# Tuning a helical minibinder against a bacterial DUF6984 protein

The starting design was a 93-residue minibinder that laid its first helix across a bacterial DUF6984 domain-containing protein, with support from a loop and from helices 2 and 4.

Target sequence: MLDKFPFQSAQKSRRLREVEKVLLVTMLSFVPNSMTETLDTLLVEDLNDGGMGSIQFLSSGEKQRFGKELVEALYIDEDGILVIITVYLDKQDKLYEIDFWKVDFSPLLRYPTPDQIHKK

Starting binder: GEESDDDSDDAKLVIFIIKKFLKLPYQLMGGEISEEEARELIEEFFDLLEEAGSDRAAEIFKKLTQFRNSDPIIVIKEYKEEFKELAEELAEQ

In silico complex, binder last:
């Protein structure tokens, strides 16, 4: 029935910010993919995760179900704490989530730039 | 190759579930989801863990069964540190 959140919450839907598009392009550059052509039309919402910066992609069609991890990368935040950044896909190989896991679960202090991100 | 093991895929699934589980209190207390919606998400976690079928997935499955009849926020607070430690251990593998 419901694969993740019932109905997309329209209250916080937005397009990708420029820094998020740059991050996504960087992450996708680590693996073969075909996603770059639609970035300007993607809708997302912030995932309330205590300020780590994760975003969830929104679908206009059927509800997305978690499928798999596409790629992981490492980033060291300003406080020296490791952040693992993961792009997840749904069962239809569409973008599902960009997850930020700062390993102590504290808030993200600075959004990474491409030169700070390394494929795991 | 580089991502060869079934154990690695299972570890990635378990980490994904732990992360989603530990983030639920923010969404519940912030009103983004209801308790019913959180329980439905937890049922999806059960489905994913059963599909995996590994010993590690079964261990997490057993821990999550406590949510079927309990307040998710209370159980998450009780197990928060245990789950964080497990996720860190799995990520180091």

On binder helix 1, L13 and F16 leaned on the target's F66, while K12, K19, K20 and K23 formed salt bridges with acidic target residues. The binder's Y26, Q27 and E32 gathered around the target's N48. Helix 2 reached the target's R65, F66 and K91, and helix 4 covered its W101 and F105.

All structures here were computed, and every effect on binding is a judgment from a model's rating of the interface, with nothing measured. Each step applied one or more binder swaps to the best design so far, and they were kept only if the result came out ahead.

## Helix 1 and its flanks

Step 1 combined F16D and L41H. F16 had nestled among the target's F66, Y88 and Y96, while L41 had no lasting contact with the target. The pair came out far behind in the prediction, and the model could not place the binder reliably. Putting a charge into an aromatic patch was a likely cause, though L41H may also have disturbed the fold.

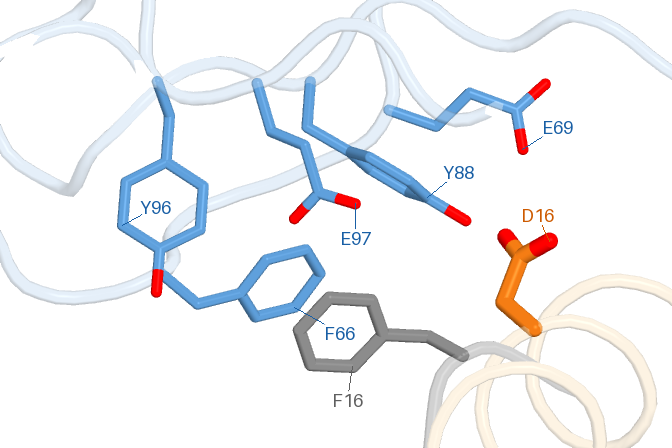
F16D beside target F66, Y88 and Y96, with the old side chain in gray, the new one in orange and target residues in blue. In every panel, a dashed line is a polar contact in that particular model; the text follows the consensus of the predictions, so the two can differ.

Step 2 made I33Y in the loop and E40F in helix 2, at positions that had not engaged the target. Together they were predicted to impair binding. Y33 found the target's F5, but the binder shifted, losing contacts from E32, L48 and E51 to the target's N48, F66 and R65, respectively. The gain apparently did not cover those losses.

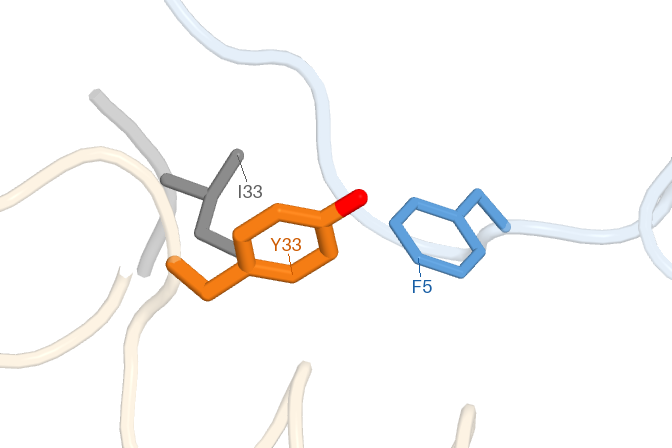
I33Y next to the target's F5.

Step 3 paired L22I with K23R. L22 had rested on the target's F105, and K23 had bridged the target's D49 and D99 while hydrogen bonding to its S54. Predicted binding fell sharply. I22 still touched F105, but R23 kept only the D99 bridge, suggesting that arginine's broad tip fitted this acidic site less well than lysine's compact one. A cost from L22I was also possible.

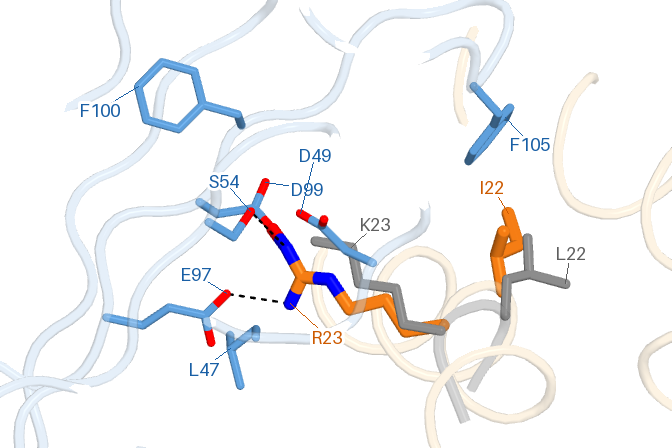
K23R and L22I with target D49, S54, D99 and F105.

Step 4 tried Y26L and E88I. Y26 had lain along the target's N48, D49 and G50, and E88 against its W101. The prediction came out about level. L26 kept the D49 contact and a backbone hydrogen bond to N48, and I88 stayed on W101, although the binder's K23 lost its bonds to target D49 and S54. Neither original side chain seemed essential.

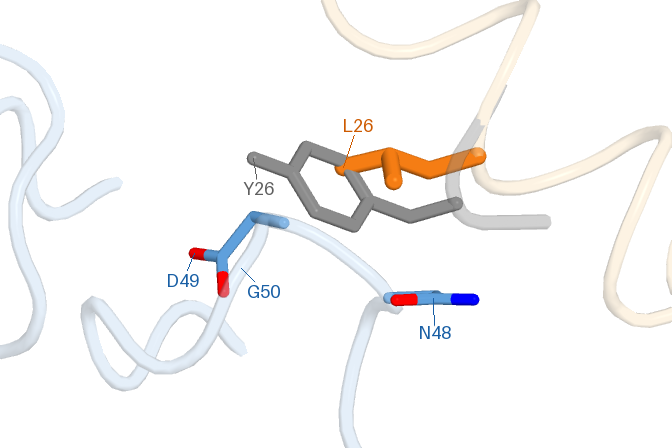
Y26L alongside target N48, D49 and G50.

Step 5 introduced K19N and E32H. K19 had formed a salt bridge with the target's D99, hydrogen bonded to its Y88 and touched its W101; E32 had hydrogen bonded to target N48. This design fell behind in the prediction. N19 traded the bridge for a hydrogen bond and no longer reached Y88, while H32 touched N48 without bonding. Either loss could have mattered.

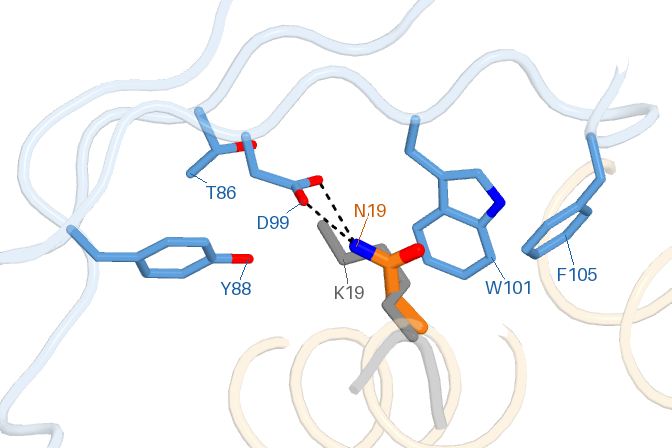
K19N among target Y88, D99 and W101.

Step 6 brought together E2N, K19R and E51A. E2 had no regular partner on the target, K19 had bridged to its D99, and E51 to its R65 and K91. The swaps were predicted to impair binding severely. The binder shifted, R19 paired with the target's E72 in place of D99, and A51 held nothing. Giving up the original charge pairs probably contributed.

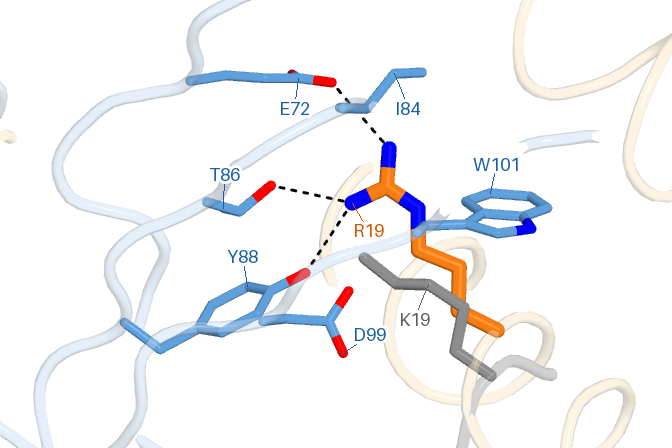
K19R with target E72, T86, Y88, D99 and W101.

Step 7 joined K23R, at the lysine between target D49 and D99, with A87S, at an alanine against target W101. The prediction put it behind. In a shifted pose, S87 still touched W101, and R23 reached the target's M52 and F100 backbone but again lacked the D49 bridge and S54 bond. That recurring loss pointed toward lysine as the better fit, though K23R was never tried alone.

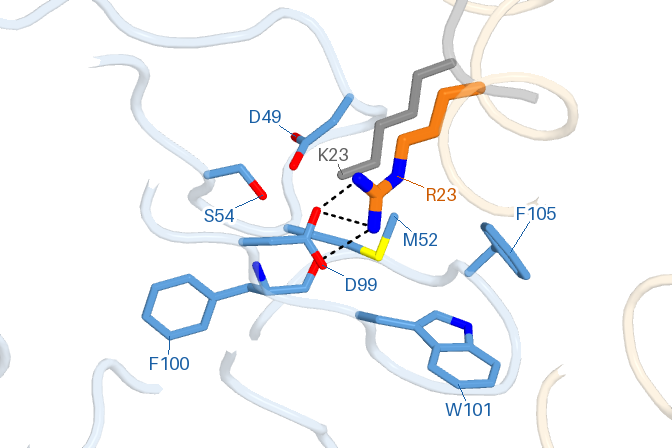
K23R near target D49, M52, S54, D99 and F100.

Step 8 made F16T and L22F, changing the residues that met the target's aromatic patch and its F105, respectively. The design trailed far behind in the prediction, with no dependable placement on the target. Threonine may have been too small to stand in for the ring, or phenylalanine too bulky at position 22.

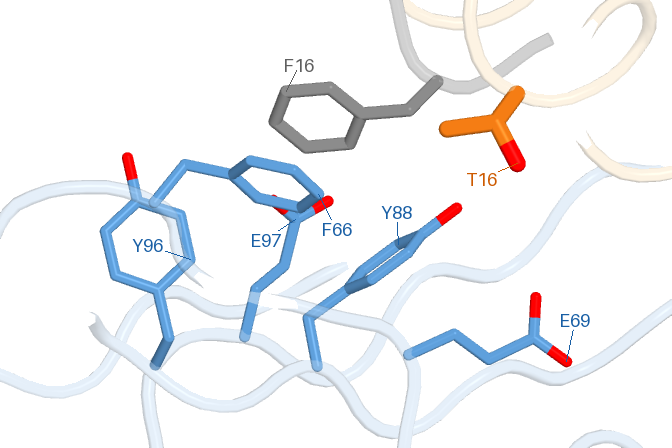
F16T facing target F66, Y88 and Y96.

Step 9 combined Q27E with E44H. Q27 had touched the target's N48, and E44 had no consistent contact. Modelled binding was impaired. E27 made a backbone-to-backbone hydrogen bond with N48, but the binder's Y26 and E32 each lost a contact with that residue. Extra negative charge may have been unwelcome near this acidic stretch of the target.

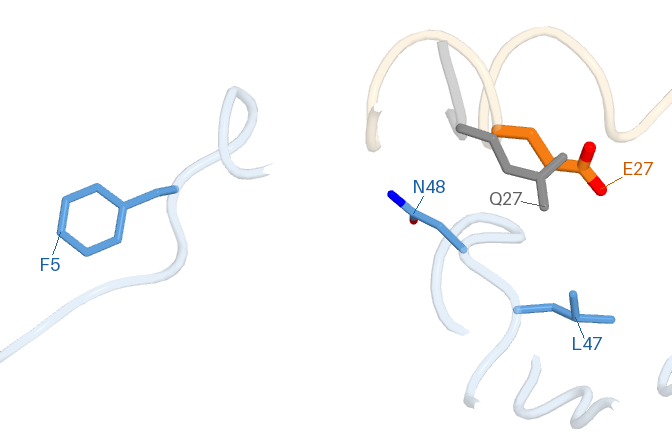
Q27E beside target F5, L47 and N48.

Step 10 changed only I17A, at a helix 1 residue with no sustained target contact. It came out behind in the prediction. A17 made no contact either, and the binder's E51 lost its bridge to target R65. The contacts explained little here, but the isoleucine may have supported the binder's own fold.

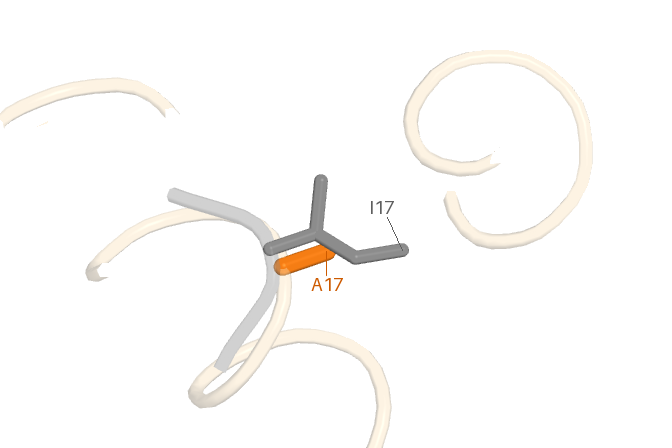
I17A, with no target residue close enough to draw.

Step 11 tried K23E and A87Y, where lysine had paired with target D49 and D99 and alanine had met target W101. The predicted loss of binding was large, and no trustworthy pose emerged. Glutamate would probably be repelled by the aspartates, and tyrosine may have crowded the tryptophan.

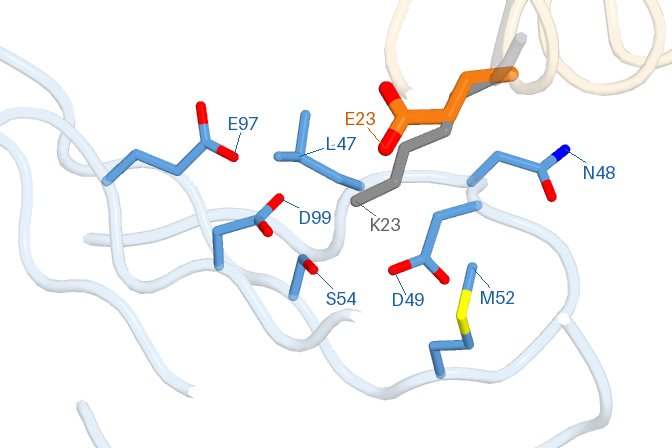
K23E among target D49, S54, E97 and D99.

Step 12 made F16Y alone, adding a hydroxyl to the ring that touched target F66, Y88 and Y96. The swap was predicted to impair binding. Y16 kept F66 and Y88 but lost Y96, and the binder's Y26 lost its backbone bond to target N48. The hydroxyl may have changed how the ring was seated. The starting design remained the best design so far.

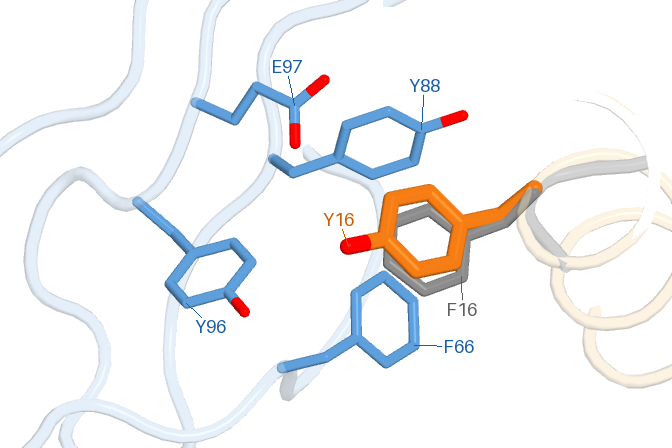
F16Y with target F66, Y88, Y96 and E97.

## The target's N48 loop and W101 surface

Step 13 made E32Q, removing the charge from a loop residue that had touched and hydrogen bonded to the target's N48. It came out ahead in the prediction and became the best design so far. Q32 hydrogen bonded to the target's E45 and to the backbone of its D46 and N48, though the binder's E51 lost its bridge to target R65. An amide can donate hydrogen bonds as well as accept them, which probably suited this acidic region better than a carboxylate.

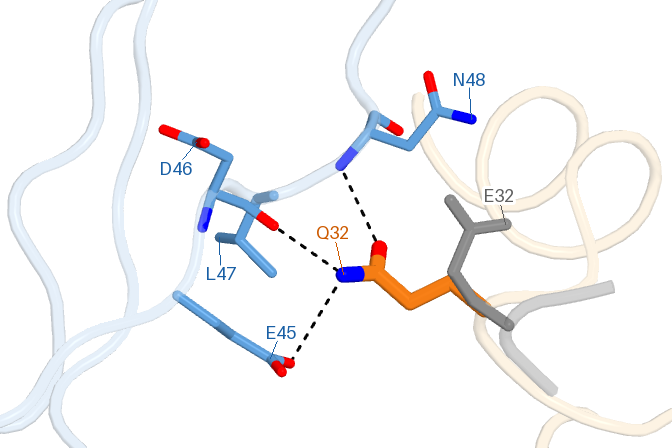
E32Q beside target E45, D46, L47 and N48.

Step 14 added D9E, F16Y and E88L. D9 had not engaged the target, F16 sat in its aromatic patch, and E88 lay against its W101. The trio was predicted to improve binding, and all were carried forward with E32Q. E9 found no partner and Y16 again lost target Y96, while L88 touched both W101 and the target's V103. Leucine on this nonpolar surface was a plausible source of the gain, since F16Y alone had fallen behind earlier, but no variant isolated it.

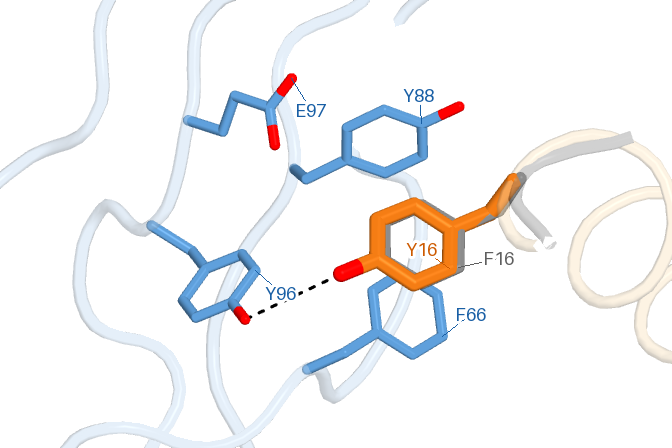
F16Y against target F66, Y88 and Y96.

Step 15 paired S8E with Y26L. S8 had no persistent contact, and Y26 lined the target's N48, D49 and G50. Predicted binding was essentially unchanged, so neither swap was kept. E8 stayed unengaged, L26 held N48 and D49, and the binder's K23 lost a bond to the target's F100 backbone. Leucine appeared to cover enough of the loop.

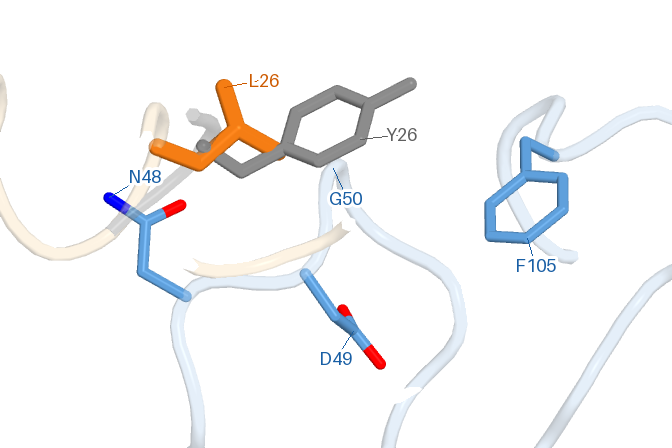
Y26L with target N48, D49, G50 and F105.

Step 16 tested A87F by itself, at the helix 4 alanine facing target W101. The prediction placed it behind the best design so far. F87 still touched W101 but gained no other partner, so the space probably suited a methyl group better than a ring.

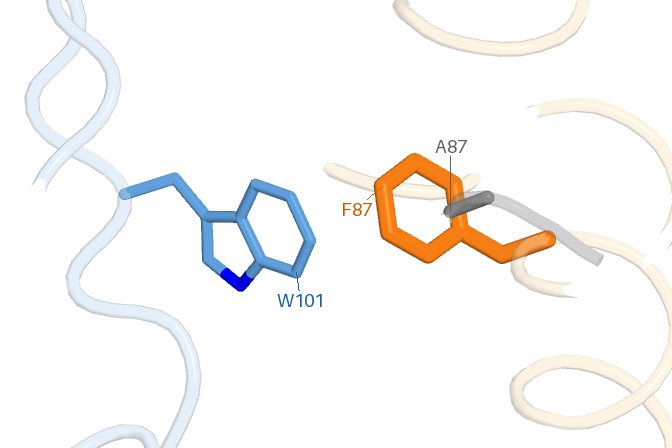
A87F next to the target's W101.

## The edges of the interface

Step 17 made E51W in helix 2, where the glutamate still formed a salt bridge with the target's K91. This was predicted to impair binding. W51 found no stable contact, and the binder's Y26 lost its backbone bond to target N48. The swap seemed to give up a useful charge pair for nothing in return.

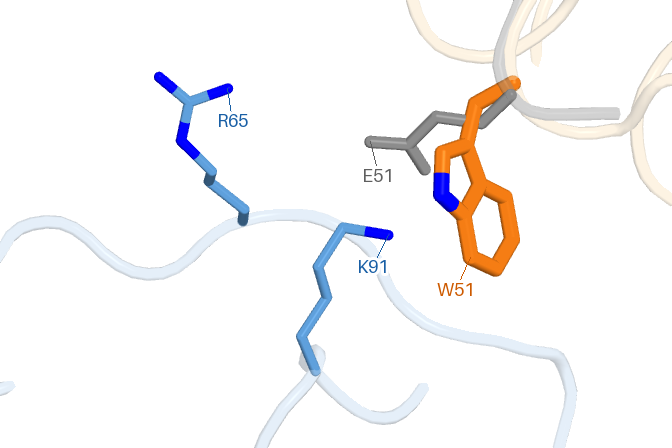
E51W near target R65 and K91.

Step 18 combined A11R in helix 1 with Y79H in helix 4, neither position having had regular contact with the target. The pair moved ahead in the prediction and joined the best design so far. H79 remained unengaged, R11 sat near the target's K120, another positive charge, and the binder's K19 lay less closely against target D99. These contacts did not explain the gain.

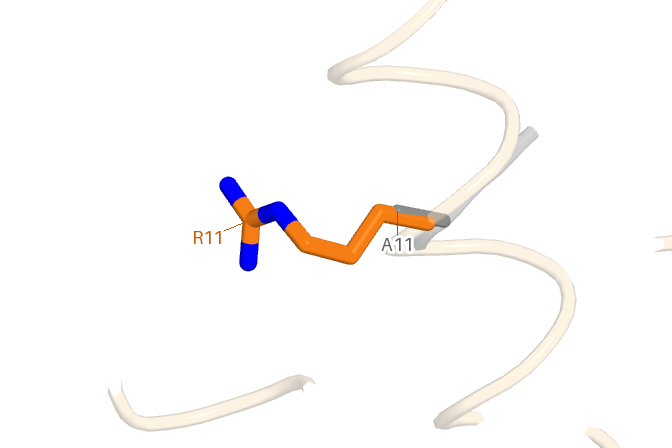
A11R, with no target residue near enough to be shown.

Step 19 tried Y26L alone, at a tyrosine now touching target D49 and G50. The prediction was about even, and tyrosine stayed. L26 touched the target's N48 and D49 and made a backbone hydrogen bond to N48, while the binder's K23 and Q32 lost close contact with target M52 and N48, respectively. Gains and losses appeared to balance.

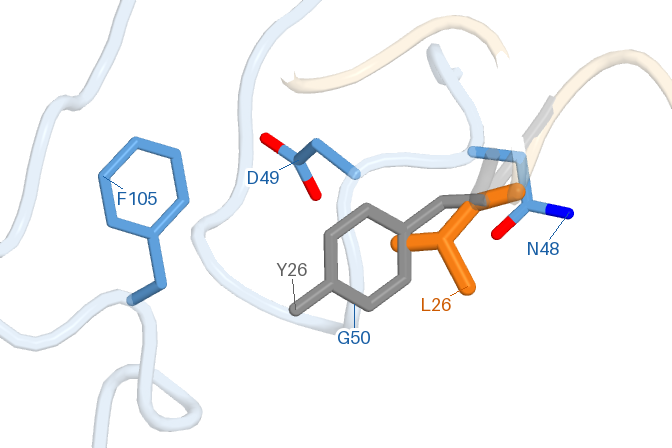
Y26L beside target N48, D49, G50 and F105.

## What this target wants from a binder

The best design overall came from step 18. It carried D9E, A11R, F16Y, E32Q, Y79H and E88L, and finished far ahead of the start in the prediction, with a confidently modelled interface.

Final binder: GEESDDDSEDRKLVIYIIKKFLKLPYQLMGGQISEEEARELIEEFFDLLEEAGSDRAAEIFKKLTQFRNSDPIIVIKEHKEEFKELALELAEQ

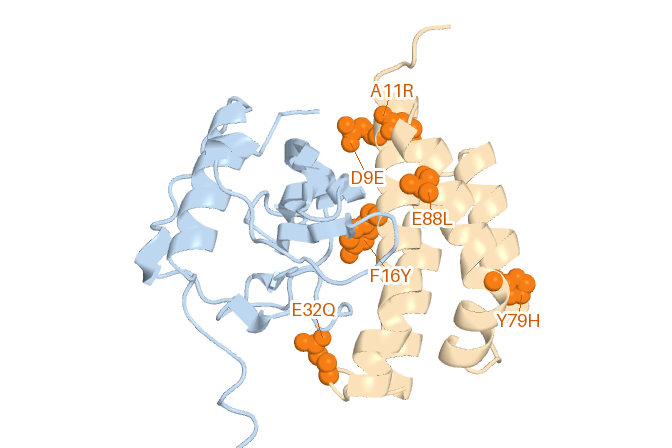
The whole final complex, with the target in pale blue, the binder in pale orange and side chains that differ from the start as orange spheres.

The predictions favored a first helix with an aromatic ring at position 16, against the target's F66 and Y88, and lysines at 19 and 23, aimed at its D99 and D49. Phenylalanine led tyrosine at 16 in a direct comparison, although tyrosine was carried forward in combination. Position 26 accepted either tyrosine or leucine.

Around that helix, the predictions preferred neutral glutamine at 32 for the target's E45 to N48 stretch, the only gain traced to a single swap. Over the target's W101, they favored a small alanine at 87 and accommodated a nonpolar residue at 88, with leucine also reaching target V103. They also supported keeping isoleucine at 17 and glutamate at 51.

The choices to avoid, judging by the designs that fell behind, were small polar or acidic residues at 16, bulky rings at 87, and replacements for K19 or K23, even arginine. Most of those swaps came with others, so their individual costs remained inferences.